The starting design was an antibody Fv modelled against a GntR family regulatory protein from Pseudonocardiaceae, with its heavy chain resting mainly on helices and its light chain reaching the adjoining loops.

Target sequence: MYRQVADDIAAMVKSGELEQGSRLPAEYELMEIYAVSRPTIRSAMAELSKAGVVAVVRGRGTYVKRRS

Starting design: VH: EVQLVQSGAEVKKPGASVKVSCKASGYTAKYELAHWVRQAPGQGLEWIGYILVVHGKTTYRRKFQGRVTMTADTSTSTVYMELSSLRSEDTAVYYCARKNLMLPPPENYYWGQGTLVTVSS VL: DVQVTQSPSSLSASVGDRVTITCRSSQSLYYDDGINRLSWYLHKPGKAPQLLIYEASNRKSGVPDRFSGSGSGTDFTLTISSLQPEDFATYYCQQYHELKWTFGQGTKVEIK

All structures and binding outcomes here were computed, and none was measured in an experiment. Numbering is sequential along each chain, and residues without a heavy-chain or light-chain label belong to the target.

Heavy-chain Met102, in CDR-H3, lay on a hydrophobic patch formed by target Met12, Leu18, Pro25, Leu30 and Ile33. CDR-H2 gathered around Glu32, while the light chain engaged Arg23, Tyr28, Glu29 and Arg60. Each mutant was made from the best design so far, the incumbent, and compared with it.

Light-chain Arg37Lys was predicted to leave binding about the same. This CDR-L1 arginine had packed against Tyr28 and hydrogen-bonded to it, whereas lysine only grazed Ala26. Those contacts seemed dispensable, at least with the positive charge preserved. The starting design remained the incumbent.

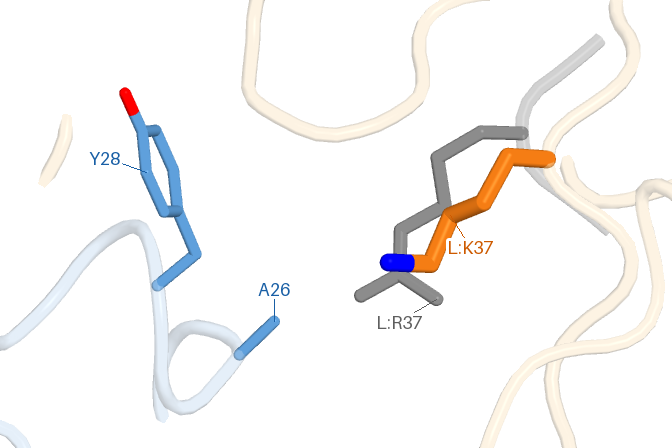
Light-chain Arg37Lys near Ala26 and Tyr28, with the old side chain gray, the new one orange and target residues blue. Here and below, any dashes link polar atoms that lie close in one sampled model; a bond that most other predictions lack is treated as absent in the text.

Light-chain Leu99Ser was predicted to diminish binding. In CDR-L3, leucine had rested against Glu29 and Glu32, and serine made no lasting contact. Glutamate has a nonpolar stem beneath its charge, which serine was probably too short and polar to cover.

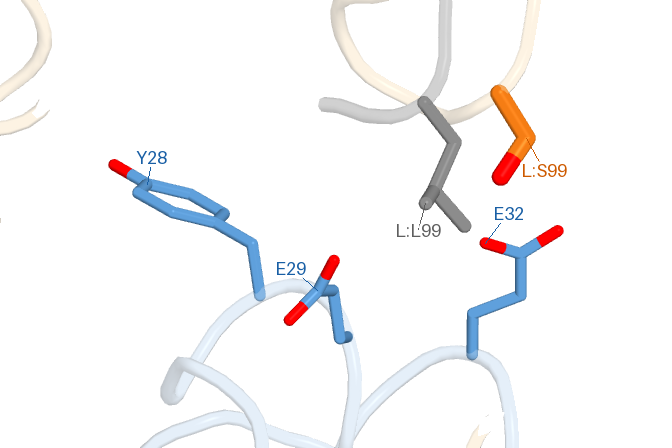
Light-chain Leu99Ser with target Tyr28, Glu29 and Glu32.

Predicted binding hardly moved with heavy-chain Val54Ile/light-chain Leu99Phe. The CDR-H2 mutation lost a marginal contact with Ile33, while phenylalanine covered the same glutamates as leucine. Elsewhere, heavy-chain Asn100 gained a hydrogen bond to Glu17 and light-chain Arg37 a salt bridge to Glu29, without evident benefit. Neither mutation was kept.

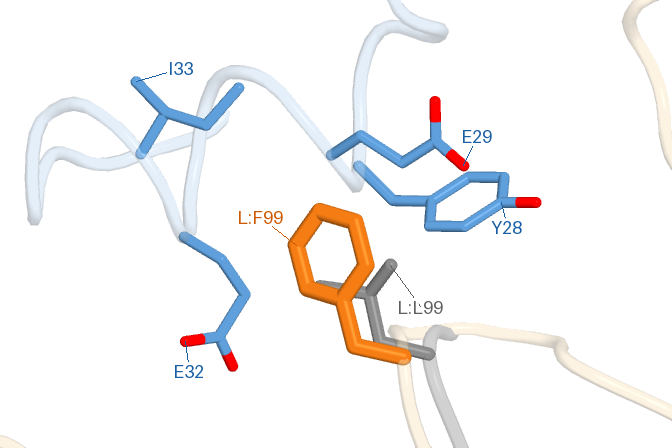
Light-chain Leu99Phe among target Tyr28, Glu29, Glu32 and Ile33.

Heavy-chain Lys30Gly/light-chain Arg37Phe was predicted to diminish binding sharply. Glycine gave up a faint CDR-H1 contact with Asp8, and neighbouring heavy-chain Tyr31 came away from Tyr34. Phenylalanine settled on Ala26, abandoning arginine's hold on Tyr28. Since lysine had lost that hold harmlessly, removal of the positive charges or a more flexible CDR-H1 seemed likelier causes, though the mutations could not be separated.

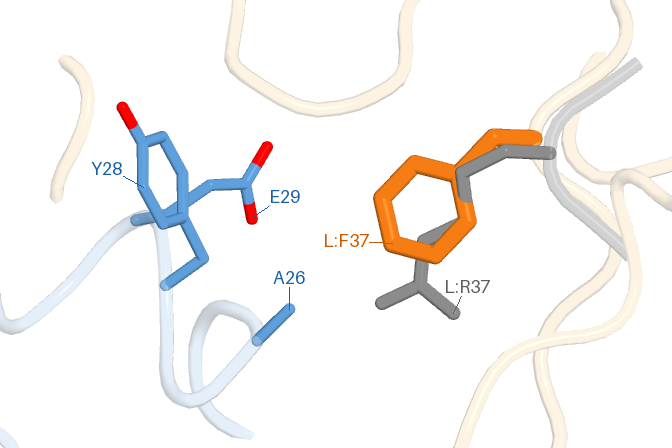
Light-chain Arg37Phe beside target Ala26, Tyr28 and Glu29.

Heavy-chain Lys99Ser/Met102Phe made little difference to predicted binding. Neither lysine nor serine had a stable contact with the target. Phenylalanine retained methionine's hydrophobic partners and added Ile9 and Tyr34. The patch apparently had room for a ring, but the wider coverage did not displace the incumbent.

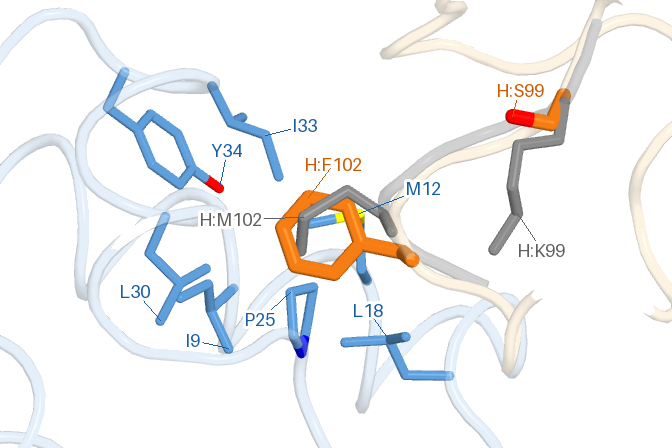
Heavy-chain Lys99Ser/Met102Phe with target Ile9, Met12, Leu18, Pro25, Leu30, Ile33 and Tyr34.

With heavy-chain Tyr31His/light-chain Leu99Tyr, binding was predicted to hold level. Histidine preserved the hydrogen bond to Asp8 and the packing against Ile33 and Tyr34, and also reached Met12. The new light-chain tyrosine covered Glu29 and Glu32 as leucine had. Both replacements seemed to do their predecessors' work, and added contacts elsewhere, including heavy-chain Met102 with Ile9, brought no net advantage.

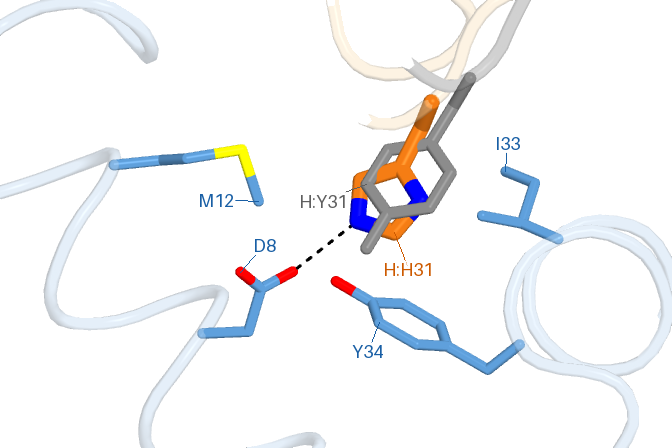
Heavy-chain Tyr31His near target Asp8, Met12, Ile33 and Tyr34.

Heavy-chain Leu52Tyr/light-chain Asp33Gln diminished predicted binding. In CDR-H2, leucine's contact with Glu32 gave way to a tyrosine that lay against Ile33 and hydrogen-bonded to its backbone. In CDR-L1, glutamine touched Ala26, Arg60 and Gly61, but the backbone-to-backbone hydrogen bond with Arg60 disappeared. Either loss might have outweighed the new contacts.

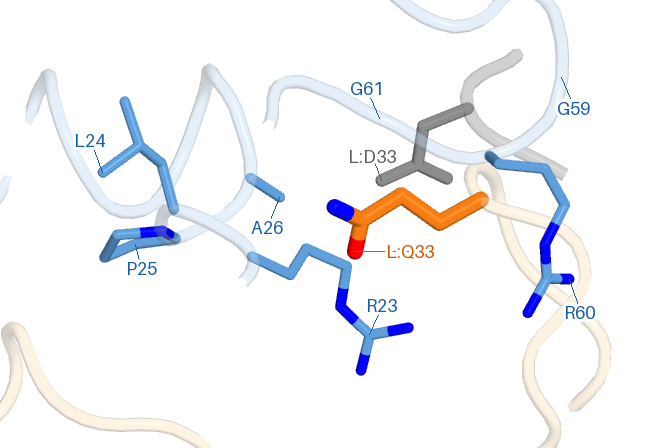
Light-chain Asp33Gln with target residues including Arg23, Ala26, Arg60 and Gly61.

Light-chain Glu98Phe was predicted to boost binding, and this mutant became the incumbent. Both side chains met Tyr28 from CDR-L3, but an aromatic ring plausibly suited the tyrosine better than a carboxylate, which is costly to withdraw from water. Heavy-chain Tyr50 also gained packing against Glu32.

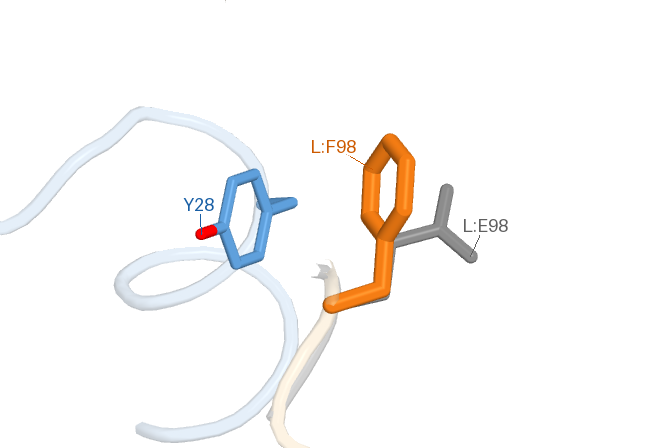
Light-chain Glu98Phe beside target Tyr28.

Heavy-chain Pro105Trp left predicted binding essentially unchanged. The CDR-H3 proline had only brushed Arg23, and tryptophan found no consistent partner, so its large surface apparently went unused.

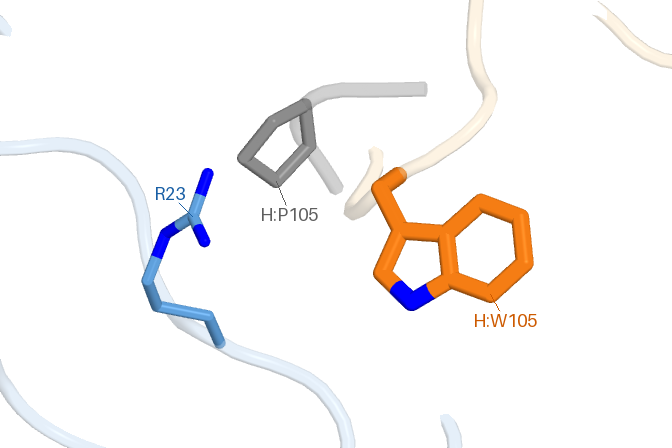
Heavy-chain Pro105Trp near target Arg23.

Heavy-chain Pro105Ser/light-chain His97Leu was predicted to boost binding, and both mutations were carried forward. The CDR-L3 histidine, which had touched Tyr28 at the start, had no stable contact in the incumbent, and leucine restored that packing. Serine stayed off the target, yet heavy-chain Pro104 now lay against Arg23 and Pro25, and heavy-chain Asn100 hydrogen-bonded to Glu17. Some heavy-chain packing against Glu32, Ile33 and Tyr34 was lost. Better nonpolar cover for Tyr28, a resettled CDR-H3, or both could have explained the gain.

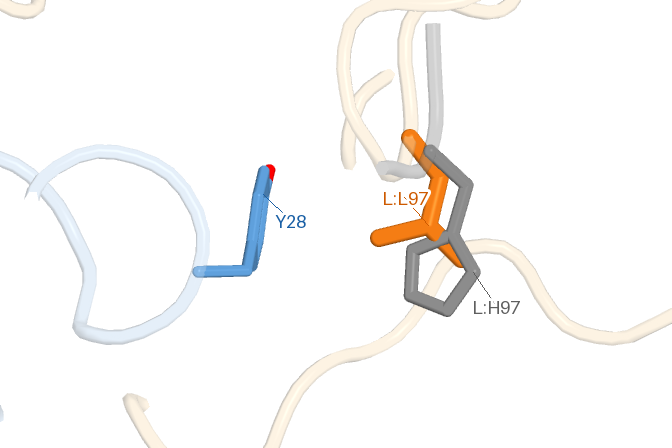
Light-chain His97Leu beside target Tyr28.

Light-chain Tyr30Leu was predicted to be neutral for binding. Neither side chain engaged the target from this CDR-L1 position, so there was little at the interface to gain or lose.

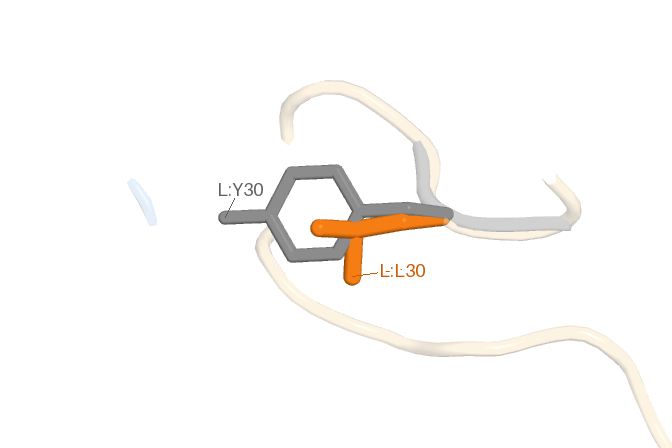
Light-chain Tyr30Leu, with no target residue close enough to draw.

For heavy-chain Tyr50Arg, the prediction was much the same binding as the incumbent. The CDR-H2 tyrosine by then only skimmed Glu32, whereas arginine formed a salt bridge with it. The cost of stripping water from the charges may have cancelled their attraction.

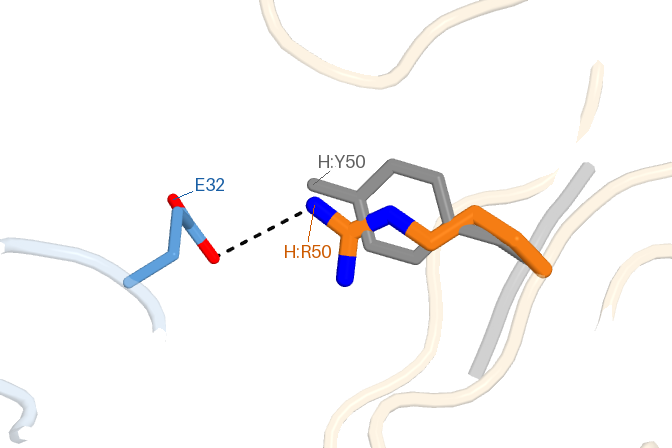
Heavy-chain Tyr50Arg with target Glu32.

Heavy-chain Met102Val had no appreciable effect on predicted binding. Valine kept Met12 and Leu18 and picked up Glu17, but no longer reached Pro25, Leu30 or Ile33. The contacts did not explain why this retreat cost so little. Together with the earlier phenylalanine, it suggested tolerance for hydrophobic side chains of quite different sizes.

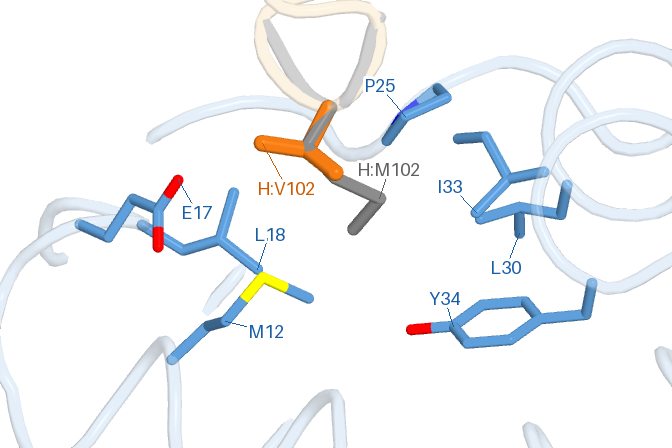
Heavy-chain Met102Val with target residues including Met12, Glu17, Leu18 and Ile33.

Heavy-chain Leu101Pro boosted predicted binding and joined the incumbent. Proline lay against Ile33 just as leucine had, while adjacent heavy-chain Met102 regained Tyr34. Because proline restricts the backbone, it may have held CDR-H3 in a shape suited to the hydrophobic patch.

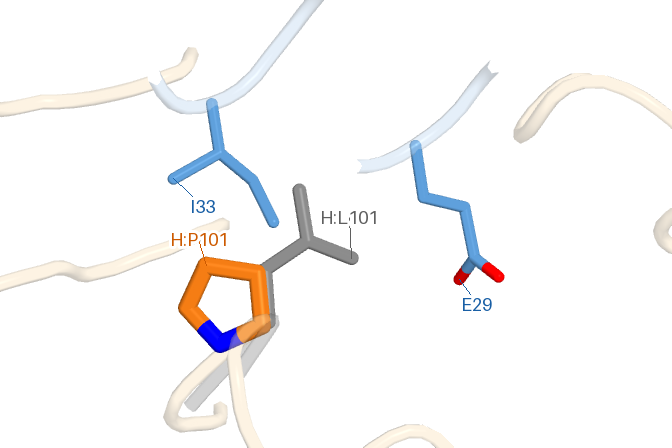
Heavy-chain Leu101Pro near target Glu29 and Ile33.

Light-chain Asp32Phe/Leu97Asp was predicted to diminish binding greatly. In CDR-L1, aspartate had grazed Gly59 and Arg60, and phenylalanine grazed only Gly59. In CDR-L3, the new aspartate lost leucine's packing against Tyr28. Replacing that nonpolar contact with a charge seemed the likelier problem, although neither mutation was tested alone.

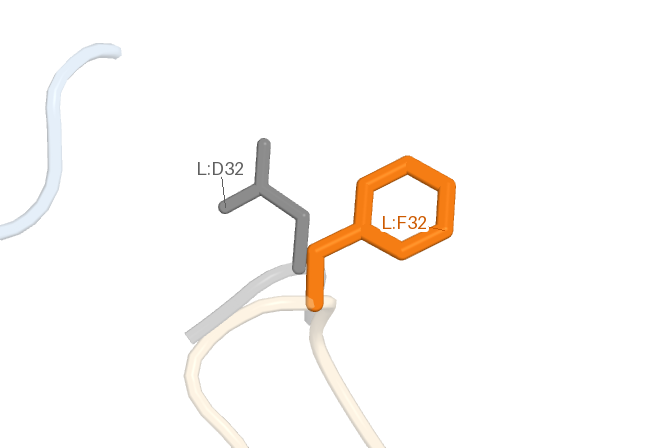
Light-chain Asp32Phe, with no target residue near enough to be shown.

Predicted binding was diminished by light-chain Glu55Gln. The CDR-L2 glutamate had formed a salt bridge with Arg23, while glutamine made no persistent contact. As the side chains are nearly the same size, the negative charge was probably what mattered.

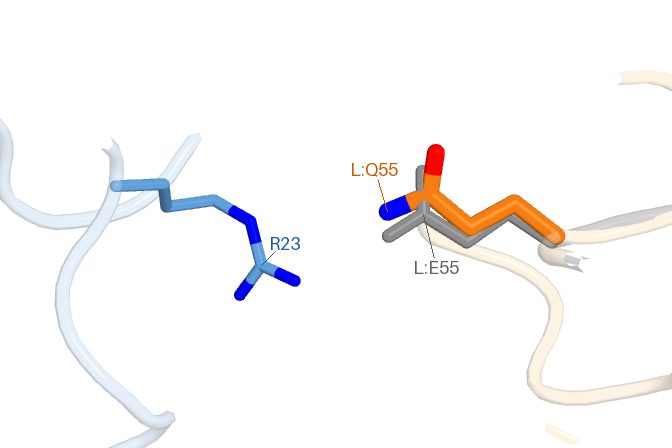
Light-chain Glu55Gln with target Arg23.

Heavy-chain His55Val was predicted to bind about as well as the incumbent. Histidine had hydrogen-bonded to the Glu32 backbone and rested on Ala35. Valine lost the bond, kept Ala35 and added Tyr34, so nonpolar packing may have compensated at this CDR-H2 position.

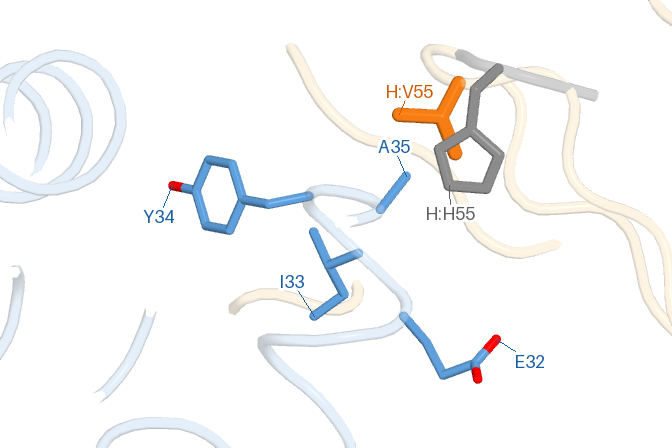
Heavy-chain His55Val alongside target Glu32, Ile33, Tyr34 and Ala35.

Light-chain Leu99Tyr, this time alone, was predicted neither to boost nor to diminish binding. Tyrosine covered Glu29 and Glu32 as leucine did, and light-chain Arg37 gained packing against Tyr28. With phenylalanine also tolerated and serine disfavored, the position seemed to need bulk more than a particular shape.

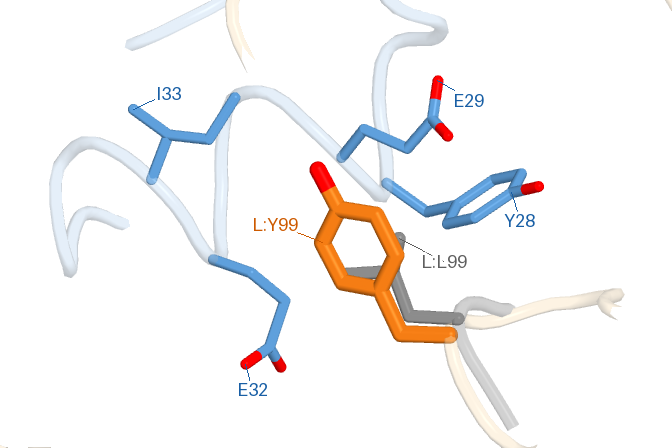
Light-chain Leu99Tyr among target Tyr28, Glu29, Glu32 and Ile33.

The best design overall carried heavy-chain Leu101Pro/Pro105Ser and light-chain His97Leu/Glu98Phe. Together these mutations were predicted to boost binding far beyond the start, and the interface was modelled with confidence.

Final design: VH: EVQLVQSGAEVKKPGASVKVSCKASGYTAKYELAHWVRQAPGQGLEWIGYILVVHGKTTYRRKFQGRVTMTADTSTSTVYMELSSLRSEDTAVYYCARKNPMLPSPENYYWGQGTLVTVSS VL: DVQVTQSPSSLSASVGDRVTITCRSSQSLYYDDGINRLSWYLHKPGKAPQLLIYEASNRKSGVPDRFSGSGSGTDFTLTISSLQPEDFATYYCQQYLFLKWTFGQGTKVEIK

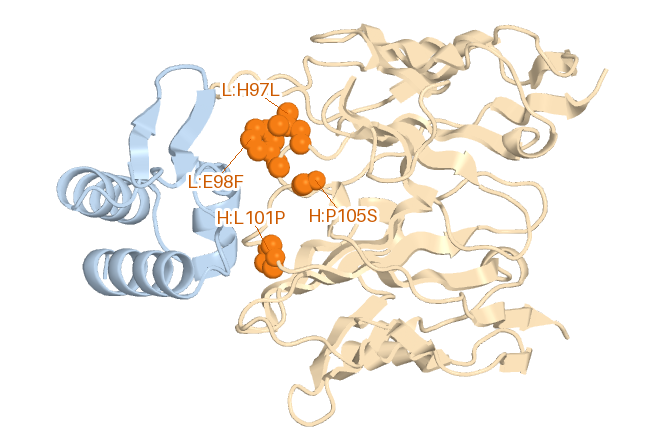
The final complex, with the target pale blue, the binder pale orange and side chains that differ from the start as orange spheres.

Against this target, the predictions favored nonpolar cover for Tyr28, supplied by light-chain Phe98 and, less certainly, light-chain Leu97. They also favored an acid at light-chain position 55 opposite Arg23, and leucine or an aromatic residue at light-chain position 99 across Glu29 and Glu32. On the hydrophobic patch they preferred heavy-chain Pro101, beside a nonpolar residue at heavy-chain position 102 whose size mattered little. Heavy-chain Lys30 and Tyr31 engaged Asp8, and heavy-chain Tyr50, Leu52, His55 and Lys57 surrounded Glu32, where a further salt bridge added no clear benefit.

The predictions argued against serine at light-chain position 99 and against neutralizing light-chain Glu55. On the weaker evidence of paired mutations, they also discouraged placing an acid at light-chain position 97, removing the positive charges of heavy-chain Lys30 and light-chain Arg37 together, and disturbing heavy-chain Leu52 along with light-chain Asp33.